# Minibinder mutations against a Lutimonas ABC transporter ATPase

Target sequence: MMVSLQDMGPESKVYIFPSSRKFYTDELPVLEKKALKFCKEFKGVKTFFELRYGRFLVFIVSELTVLDLDQHNQLITFIQDLEKEFQLVLLDKVNVSFKQGEYVQMKEIPDFKKLIKNKGVSVKTVVFDHMINTKYEYENAWEMPAGQSWLAHFFN

Starting minibinder: GPRYMSAQMMKVFVSVLEQNGEDPIEVLSEILADVEAADDPSLDDLAERLRAAIGSLEVRRRR

The predicted pose of the binder on its target:
């Protein structure tokens, strides 16, 4: 069941799926239609969906709902179906997501370390922590300067 | 079989550890130590995921 983000409590659980590429503009209506259909058919679960920066699929589940294993598998199956339809990866290896100007970039850790060495990024670079768990964290701690993040130790 | 341990699957695992009253940083660090001791290149992605999860949990604990 699809609900508005503001109707979800701060402890609502957040699932973030970084895409290997941006969705093309002409893919967005199909993506939104499929996500709404999934949320409607996800019975007994209050959910919210949005695409951030054209790249991050954000799925939020009401704090009053604890997903069981079957429900987690339904979500993963939906994500796998999107990967096939759009020819992209959403269940990825460890990557660093960060902002460069208005763009979001993703690099594997060795490549991100090269950017640090070459001064292409800094402690002030906004990075993403996709391990955040709650709506409160999504709103306040998903994006942060690299020097204050899980990546801080790379900037010795 | 399932894909590599994604960030979302790691979050589920951490949640289970917390529900059981375990310290997820302690448990993940023990698993990471075992993975590193195995010195098996096929486990490199798991090792990276474990390090990322521990790092994120440490940031979260400081807040």
């Amino acid at each position: 069941m699809m609900v508005s983000l503001q109707d979800m409590g701060p402890e609502s659980k957040v699932y973030i799926f970084p895409s290997s590429r941006k969705f093309y503009t002409d893919e967005l209506p199909v993506l939104e239609k499929k996500a709404l259909k999934f949320c409607k058919e996800f019975k007994g679960v209050k959910t919210f969906f949005e695409l951030r920066y054209g790249r991050f699929l954000v799925f939020i589940v009401s704090e009053l709902t604890v997903l069981d294993l079957d429900q987690h598998n339904q979500l993963i199956t939906f994500i796998q179906d999107l990967e096939k339809e759009f020819q992209l990866v959403l269940l990825d290896k460890v990557n660093v997501s960060f902002k460069q100007g208005e763009y979001v970039q993703m690099k594997e850790i060795p490549d991100f370390k090269k950017l640090i060495k070459n001064k292409g990024v800094s402690v002030k670079t906004v990075v993403f922590d996709h391990m955040i768990n709650t709506k409160y964290e999504y709103e306040n701690a998903w994006e942060m300067p690299a020097g204050q993040s899980w990546l801080a130790h790379f900037f010795n | 079989g399932p894909r590599y341990m994604s960030a979302q699957m790691m979050k589920v695992f951490v949640s289970v550890l917390e529900q059981n009253g375990e310290d997820p940083i302690e448990v993940l660090s023990e698993i990471l130590a075992d993975v590193e001791a195995a010195d098996d290149p096929s486990l490199d992605d798991l090792a990276e995921r474990l390090r990322a999860a521990i790092g994120s949990l440490e940031v979260r604990r400081r807040r």

All structures here are computed rather than measured, as is every verdict on whether a mutation strengthens, weakens or maintains binding.

## Round 1: Ser6Asp + Arg60Gln

Binder loop residue Ser6 grazes target Asp92. Arg60, in the binder's third helix, forms a salt bridge with target Glu137 and a hydrogen bond to the Met131 backbone. What happens when both change?

Result: Predicted binding is weaker, with no reliable pose. Losing the salt bridge or placing two acids together could be responsible. The starting design remains the baseline, the best design so far.

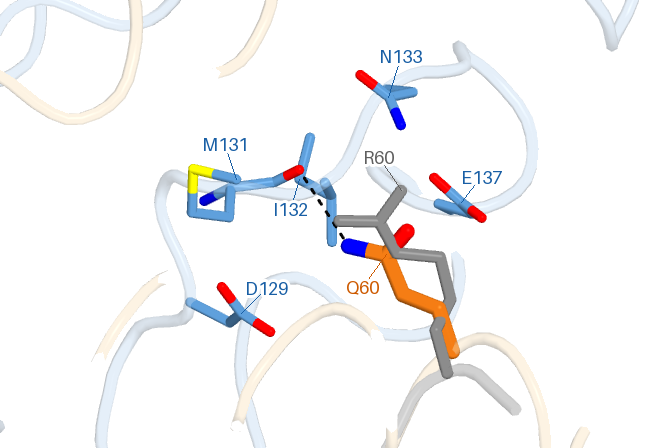
Arg60Gln near target Met131 and Glu137, with the old side chain gray, the new one orange and target residues blue. Throughout, dashed lines are the polar contacts of just the one model drawn; the text goes by what most predictions agree on, which may be fewer bonds.

## Round 2: Arg3Tyr

Arg3, in the binder's opening loop, has no lasting target contact. Does an aromatic ring here matter?

Result: Predicted binding is essentially unchanged, and the baseline stays. Tyr3 finds no steady partner either, which probably explains the indifference.

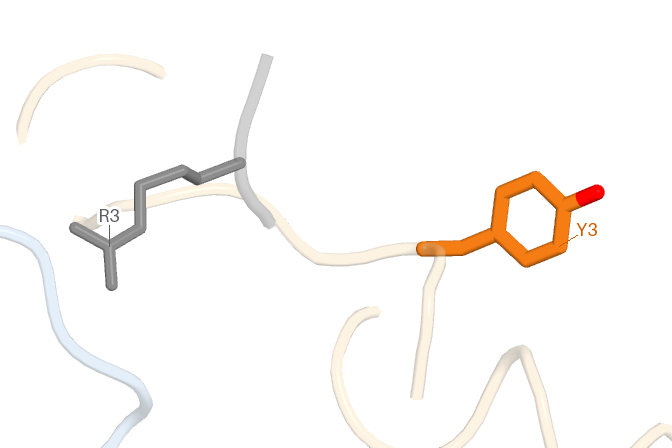
Arg3Tyr, with the old binder overlaid on the new pose and no target residue near enough to draw.

## Round 3: Glu48Arg

Glu48, in the binder's third helix, rests against target Val94. How does reversing its charge play out?

Result: The mutant comes out behind in the prediction and cannot be placed with confidence. A positive charge may be unwelcome near target Lys93, though this is conjecture.

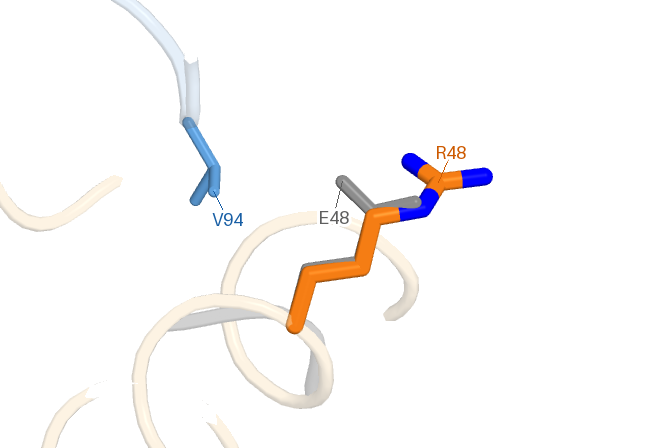
Glu48Arg beside target Val94.

## Round 4: Ala7Met

Ala7, in the binder's first helix, only brushes target Met131. What does a longer side chain do?

Result: Ala7Met is predicted to boost binding and joins the baseline. Met7 packs against target Pro18, His130 and Met131, suggesting that its flexible, nonpolar chain fills space alanine leaves empty.

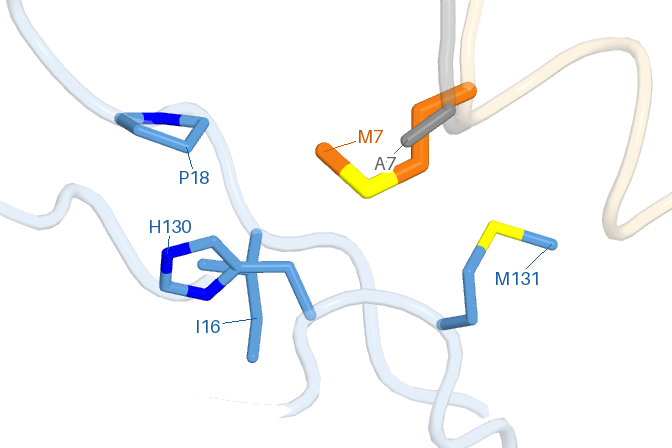
Ala7Met among target Ile16, Pro18, His130 and Met131.

## Round 5: Arg60Lys

Binder Arg60 now touches target Ile132, besides bonding to Glu137 and the Met131 backbone. Can lysine stand in?

Result: The lysine version falls behind in the prediction. The salt bridge survives, but the other two contacts disappear and the pose shifts. Charge alone seems insufficient, perhaps because arginine's broader tip can engage several neighbors at once.

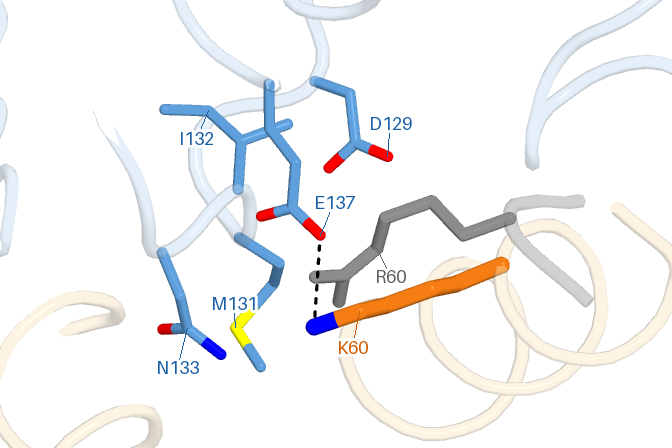
Arg60Lys with target Met131, Ile132, Asn133 and Glu137.

## Round 6: Tyr4Asn

Binder loop residue Tyr4 lightly touches target Leu91 and Asp92. How does a small polar residue compare?

Result: Predicted binding weakens. Asn4 makes no stable contact, and binder Lys11 loses its hydrogen bond to the target His130 backbone. The ring may help seat the neighboring helix.

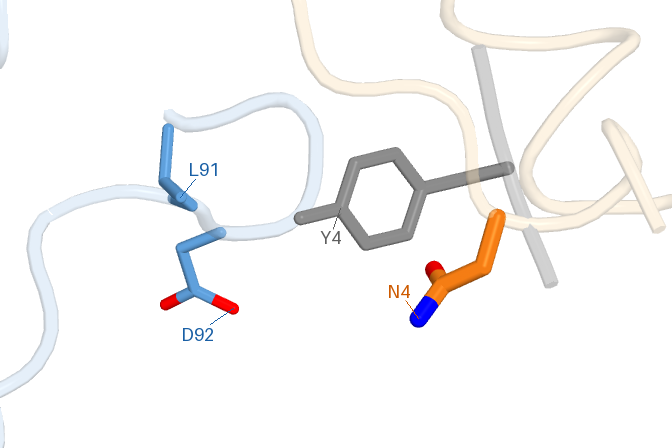
Tyr4Asn near target Leu91 and Asp92.

## Round 7: Tyr4Trp + Glu48Gln

Binder Tyr4 skims target Leu91 and Asp92, while Glu48 lies against target Val94. What follows from enlarging one and neutralizing the other?

Result: The pair is predicted to diminish binding. Trp4 has no steady partner, Gln48 still meets Val94, and binder Asp45 leaves target Lys93. A poorly fitting ring or the missing charge could each contribute.

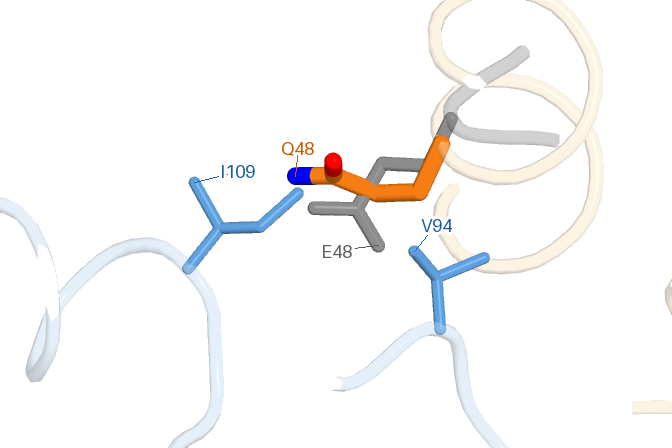
Glu48Gln with target Val94 and Ile109.

## Round 8: Ala52Pro + Arg62Thr

In the binder's third helix, Ala52 packs against target Trp150, while Arg62 has no regular partner. What do proline and threonine bring?

Result: Predicted binding is far weaker, and no trustworthy pose emerges. Proline lacks the backbone NH a helix needs, making it the likelier cause, although neither mutation is tested alone.

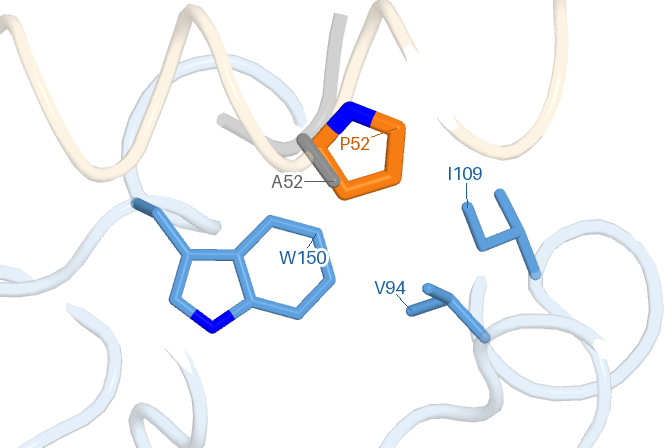
Ala52Pro near target Val94, Ile109 and Trp150.

## Round 9: Arg3Lys + Arg63Gln

Binder Arg3 has no steady contact. At the opposite end, Arg63 hydrogen-bonds to the target Asn140 backbone and touches Ala141. What if both are replaced?

Result: This design comes out behind in the prediction. Neither new residue holds on to the target. Since position 3 tolerates tyrosine, losing the Arg63 contacts is a plausible but unproven explanation.

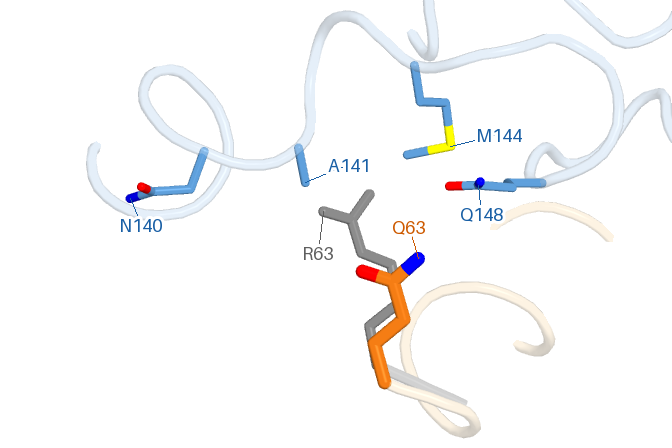
Arg63Gln near target Asn140, Ala141, Met144 and Gln148.

## Round 10: Val12Asp

Val12, in the binder's first helix, just reaches target His72. How does an acid fare here?

Result: The prediction is about level, so the baseline stands. Asp12 gains a salt bridge with target Lys13 and a hydrogen bond to Tyr15, while binder Met7 leaves target Pro18 and His130. The cost of stripping water from a charge may offset the new bonds.

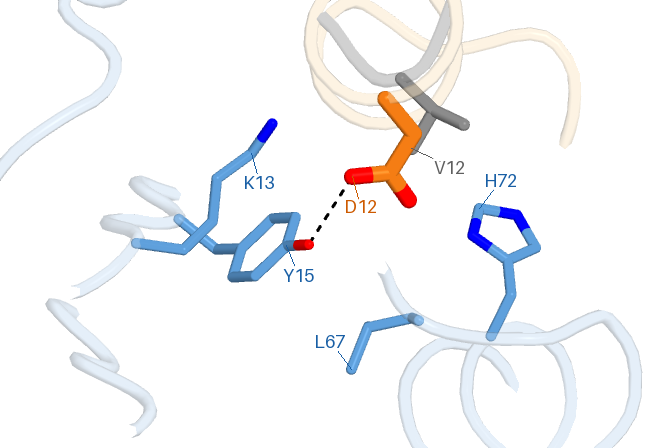
Val12Asp among target Lys13, Tyr15, Leu67 and His72.

## Round 11: Glu48Phe

Binder Glu48 contacts target Val94. What does a large hydrophobic ring do in its place?

Result: Glu48Phe is predicted to diminish binding, even though Phe48 packs against target Val94, Ile109 and Trp150. Binder Asp45 again parts from target Lys93. Every substitution tried at position 48 removes the acid and trails in the prediction, hinting that its charge matters more than extra packing.

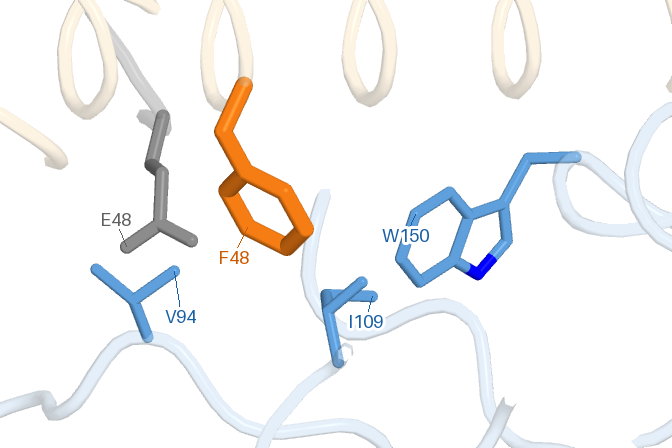
Glu48Phe with target Val94, Ile109 and Trp150.

## Round 12: Lys11Ala + Val12Thr

In the binder's first helix, Lys11 hydrogen-bonds to the backbones of target His130 and Ile132 and lies along Met131. Val12 grazes target His72. What is the effect of changing both?

Result: The design lands far behind in the prediction, without a dependable pose. Alanine cannot make lysine's side-chain bonds, and position 12 accepts aspartate, so suspicion falls on Lys11Ala, though it is not isolated.

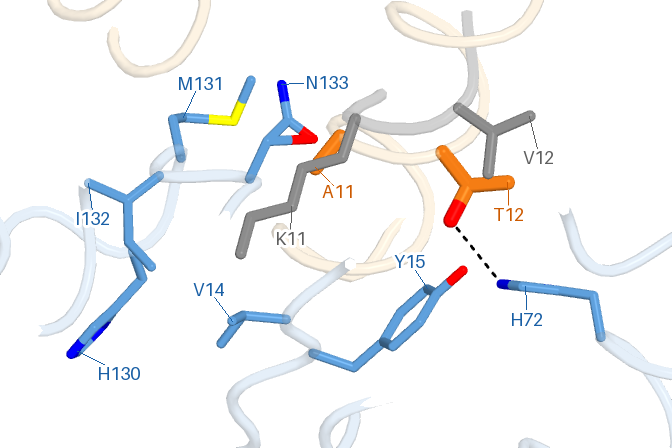
Lys11Ala + Val12Thr near target Val14, His72, His130, Met131 and Ile132.

## Round 13: Ser15Val + Arg49Ser

Ser15, in the binder's first helix, has no consistent contact. Arg49, in the third, hydrogen-bonds to the target Asp92 backbone and packs against Val94. How do valine and serine compare?

Result: Predicted binding is much stronger, and both mutations enter the baseline. Val15 only brushes target Asn133, and Ser49 only brushes Val94. However, binder Met7 gains a backbone-to-backbone hydrogen bond with Asp92 and packs on Val94, while binder Tyr4 meets target Lys93. Removing the bulky arginine may let the first helix settle against this target loop, but the two mutations cannot be credited separately.

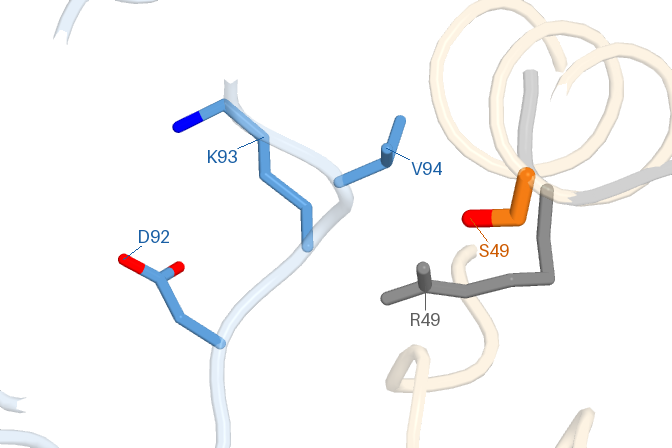
Arg49Ser beside target Asp92, Lys93 and Val94.

## Round 14: Gly55Ala

Gly55, in the binder's third helix, makes only glancing contact with target Trp150. What difference does a methyl group make?

Result: Gly55Ala comes out ahead in the prediction and is carried forward. Ala55 packs against Trp150, and alanine generally stabilizes helices better than glycine, so both effects may help. Binder Arg60 meanwhile trades target Met131 and Ile132 for Asn133.

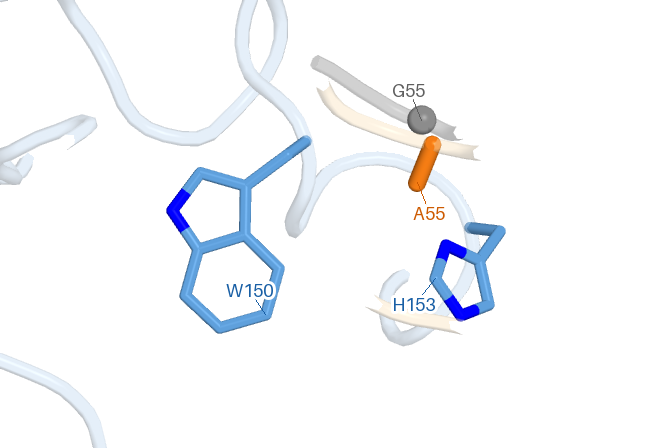
Gly55Ala near target Trp150 and His153.

## Round 15: Val12Ile

In the current baseline, binder Val12 packs against target His72. Does one more carbon matter?

Result: Predicted binding holds roughly steady, and valine stays. Ile12 reaches target Tyr15 and Ile76 as well as His72. As with aspartate, added contacts here bring no clear advantage.

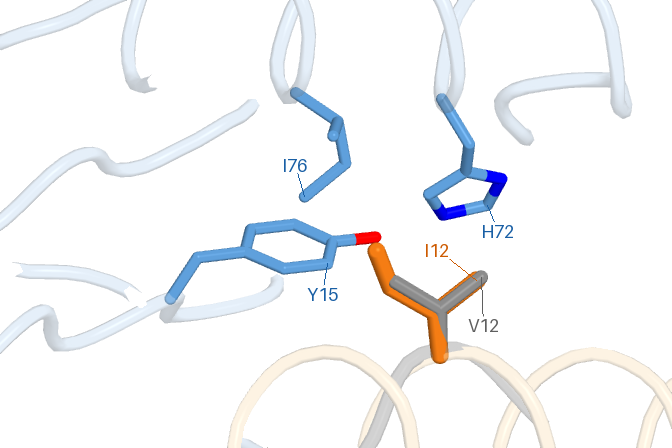
Val12Ile with target Tyr15, His72 and Ile76.

## Round 16: Val12Ile + Leu46Tyr

Binder Val12 touches target His72, whereas Leu46, in the third helix, has no sustained target contact. What happens when both grow?

Result: The prediction shows little difference, and neither mutation is kept. Ile12 repeats its earlier contacts. Tyr46 does not engage the target, which probably explains why adding it changes so little.

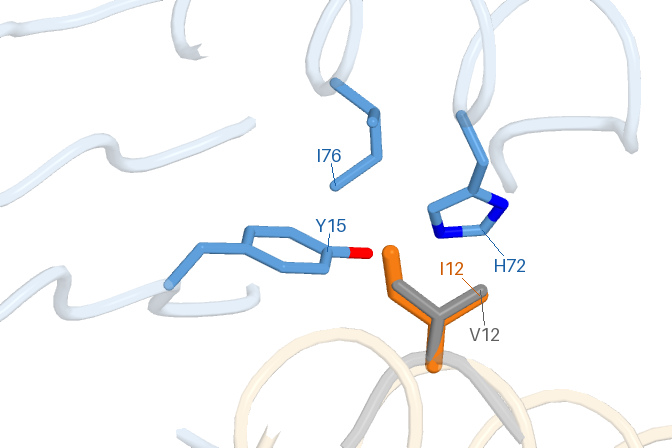
Val12Ile, in the double mutant, beside target Tyr15, His72 and Ile76.

## Round 17: Ser56Gly

Ser56, in the binder's third helix, hydrogen-bonds to target Asp129 and packs against Met131. What comes of removing its side chain?

Result: Ser56Gly is predicted to diminish binding sharply. Gly56 merely skims target Asp129 and Trp150, and binder Tyr4 and Ser6 lose hold of target Asp92. The missing hydroxyl and a more flexible helix are both likely costs.

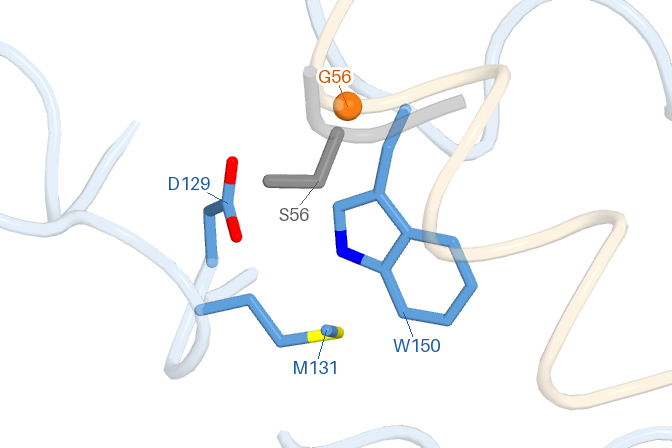
Ser56Gly near target Asp129, Met131 and Trp150.

## The best design

The round 14 baseline, carrying Ala7Met + Ser15Val + Arg49Ser + Gly55Ala, is the best overall. Its interface is confidently modelled, and its predicted binding is far stronger than the starting design's.

Sequence: GPRYMSMQMMKVFVVVLEQNGEDPIEVLSEILADVEAADDPSLDDLAESLRAAIASLEVRRRR

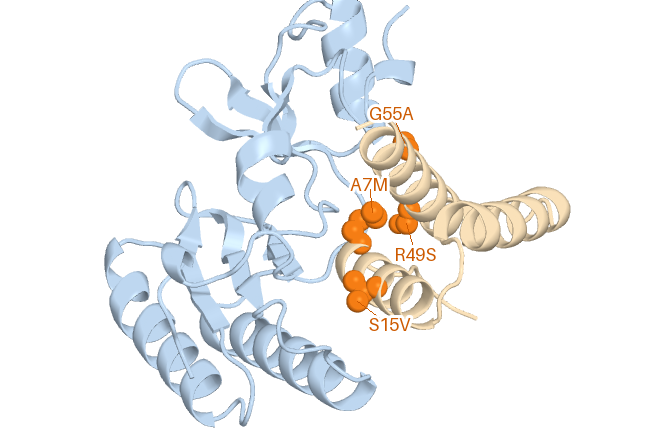
The whole final complex, with the target pale blue, the binder pale orange and side chains that differ from the start as orange spheres.

## What this target wants from a binder

The predictions favor an interface carried by the binder's first and third helices. In the first, they favor a long nonpolar residue at position 7, where methionine meets target Val94 and Met131, and probably lysine at 11 to bond with the target backbone. Tyrosine suits position 4, beside target Asp92 and Lys93. Valine at 15 and serine at 49 are favored as a pair.

In the third helix, they favor alanines at 52 and 55 against target Trp150, serine at 56 to bond with Asp129, and arginine at 60 to pair with Glu137. Binder Asp45 forms a modelled salt bridge with target Lys93, and Glu48 and probably Arg63 are worth retaining. Binder positions 3, 12 and 46 appear more forgiving.

The predictions argue against glycine at 55 or 56, lysine at 60, replacing the acid at 48 and, less certainly, proline at 52. They also caution against judging a mutation by new contacts alone: Phe48, Asp12 and Ile12 all gain partners without improving predicted binding.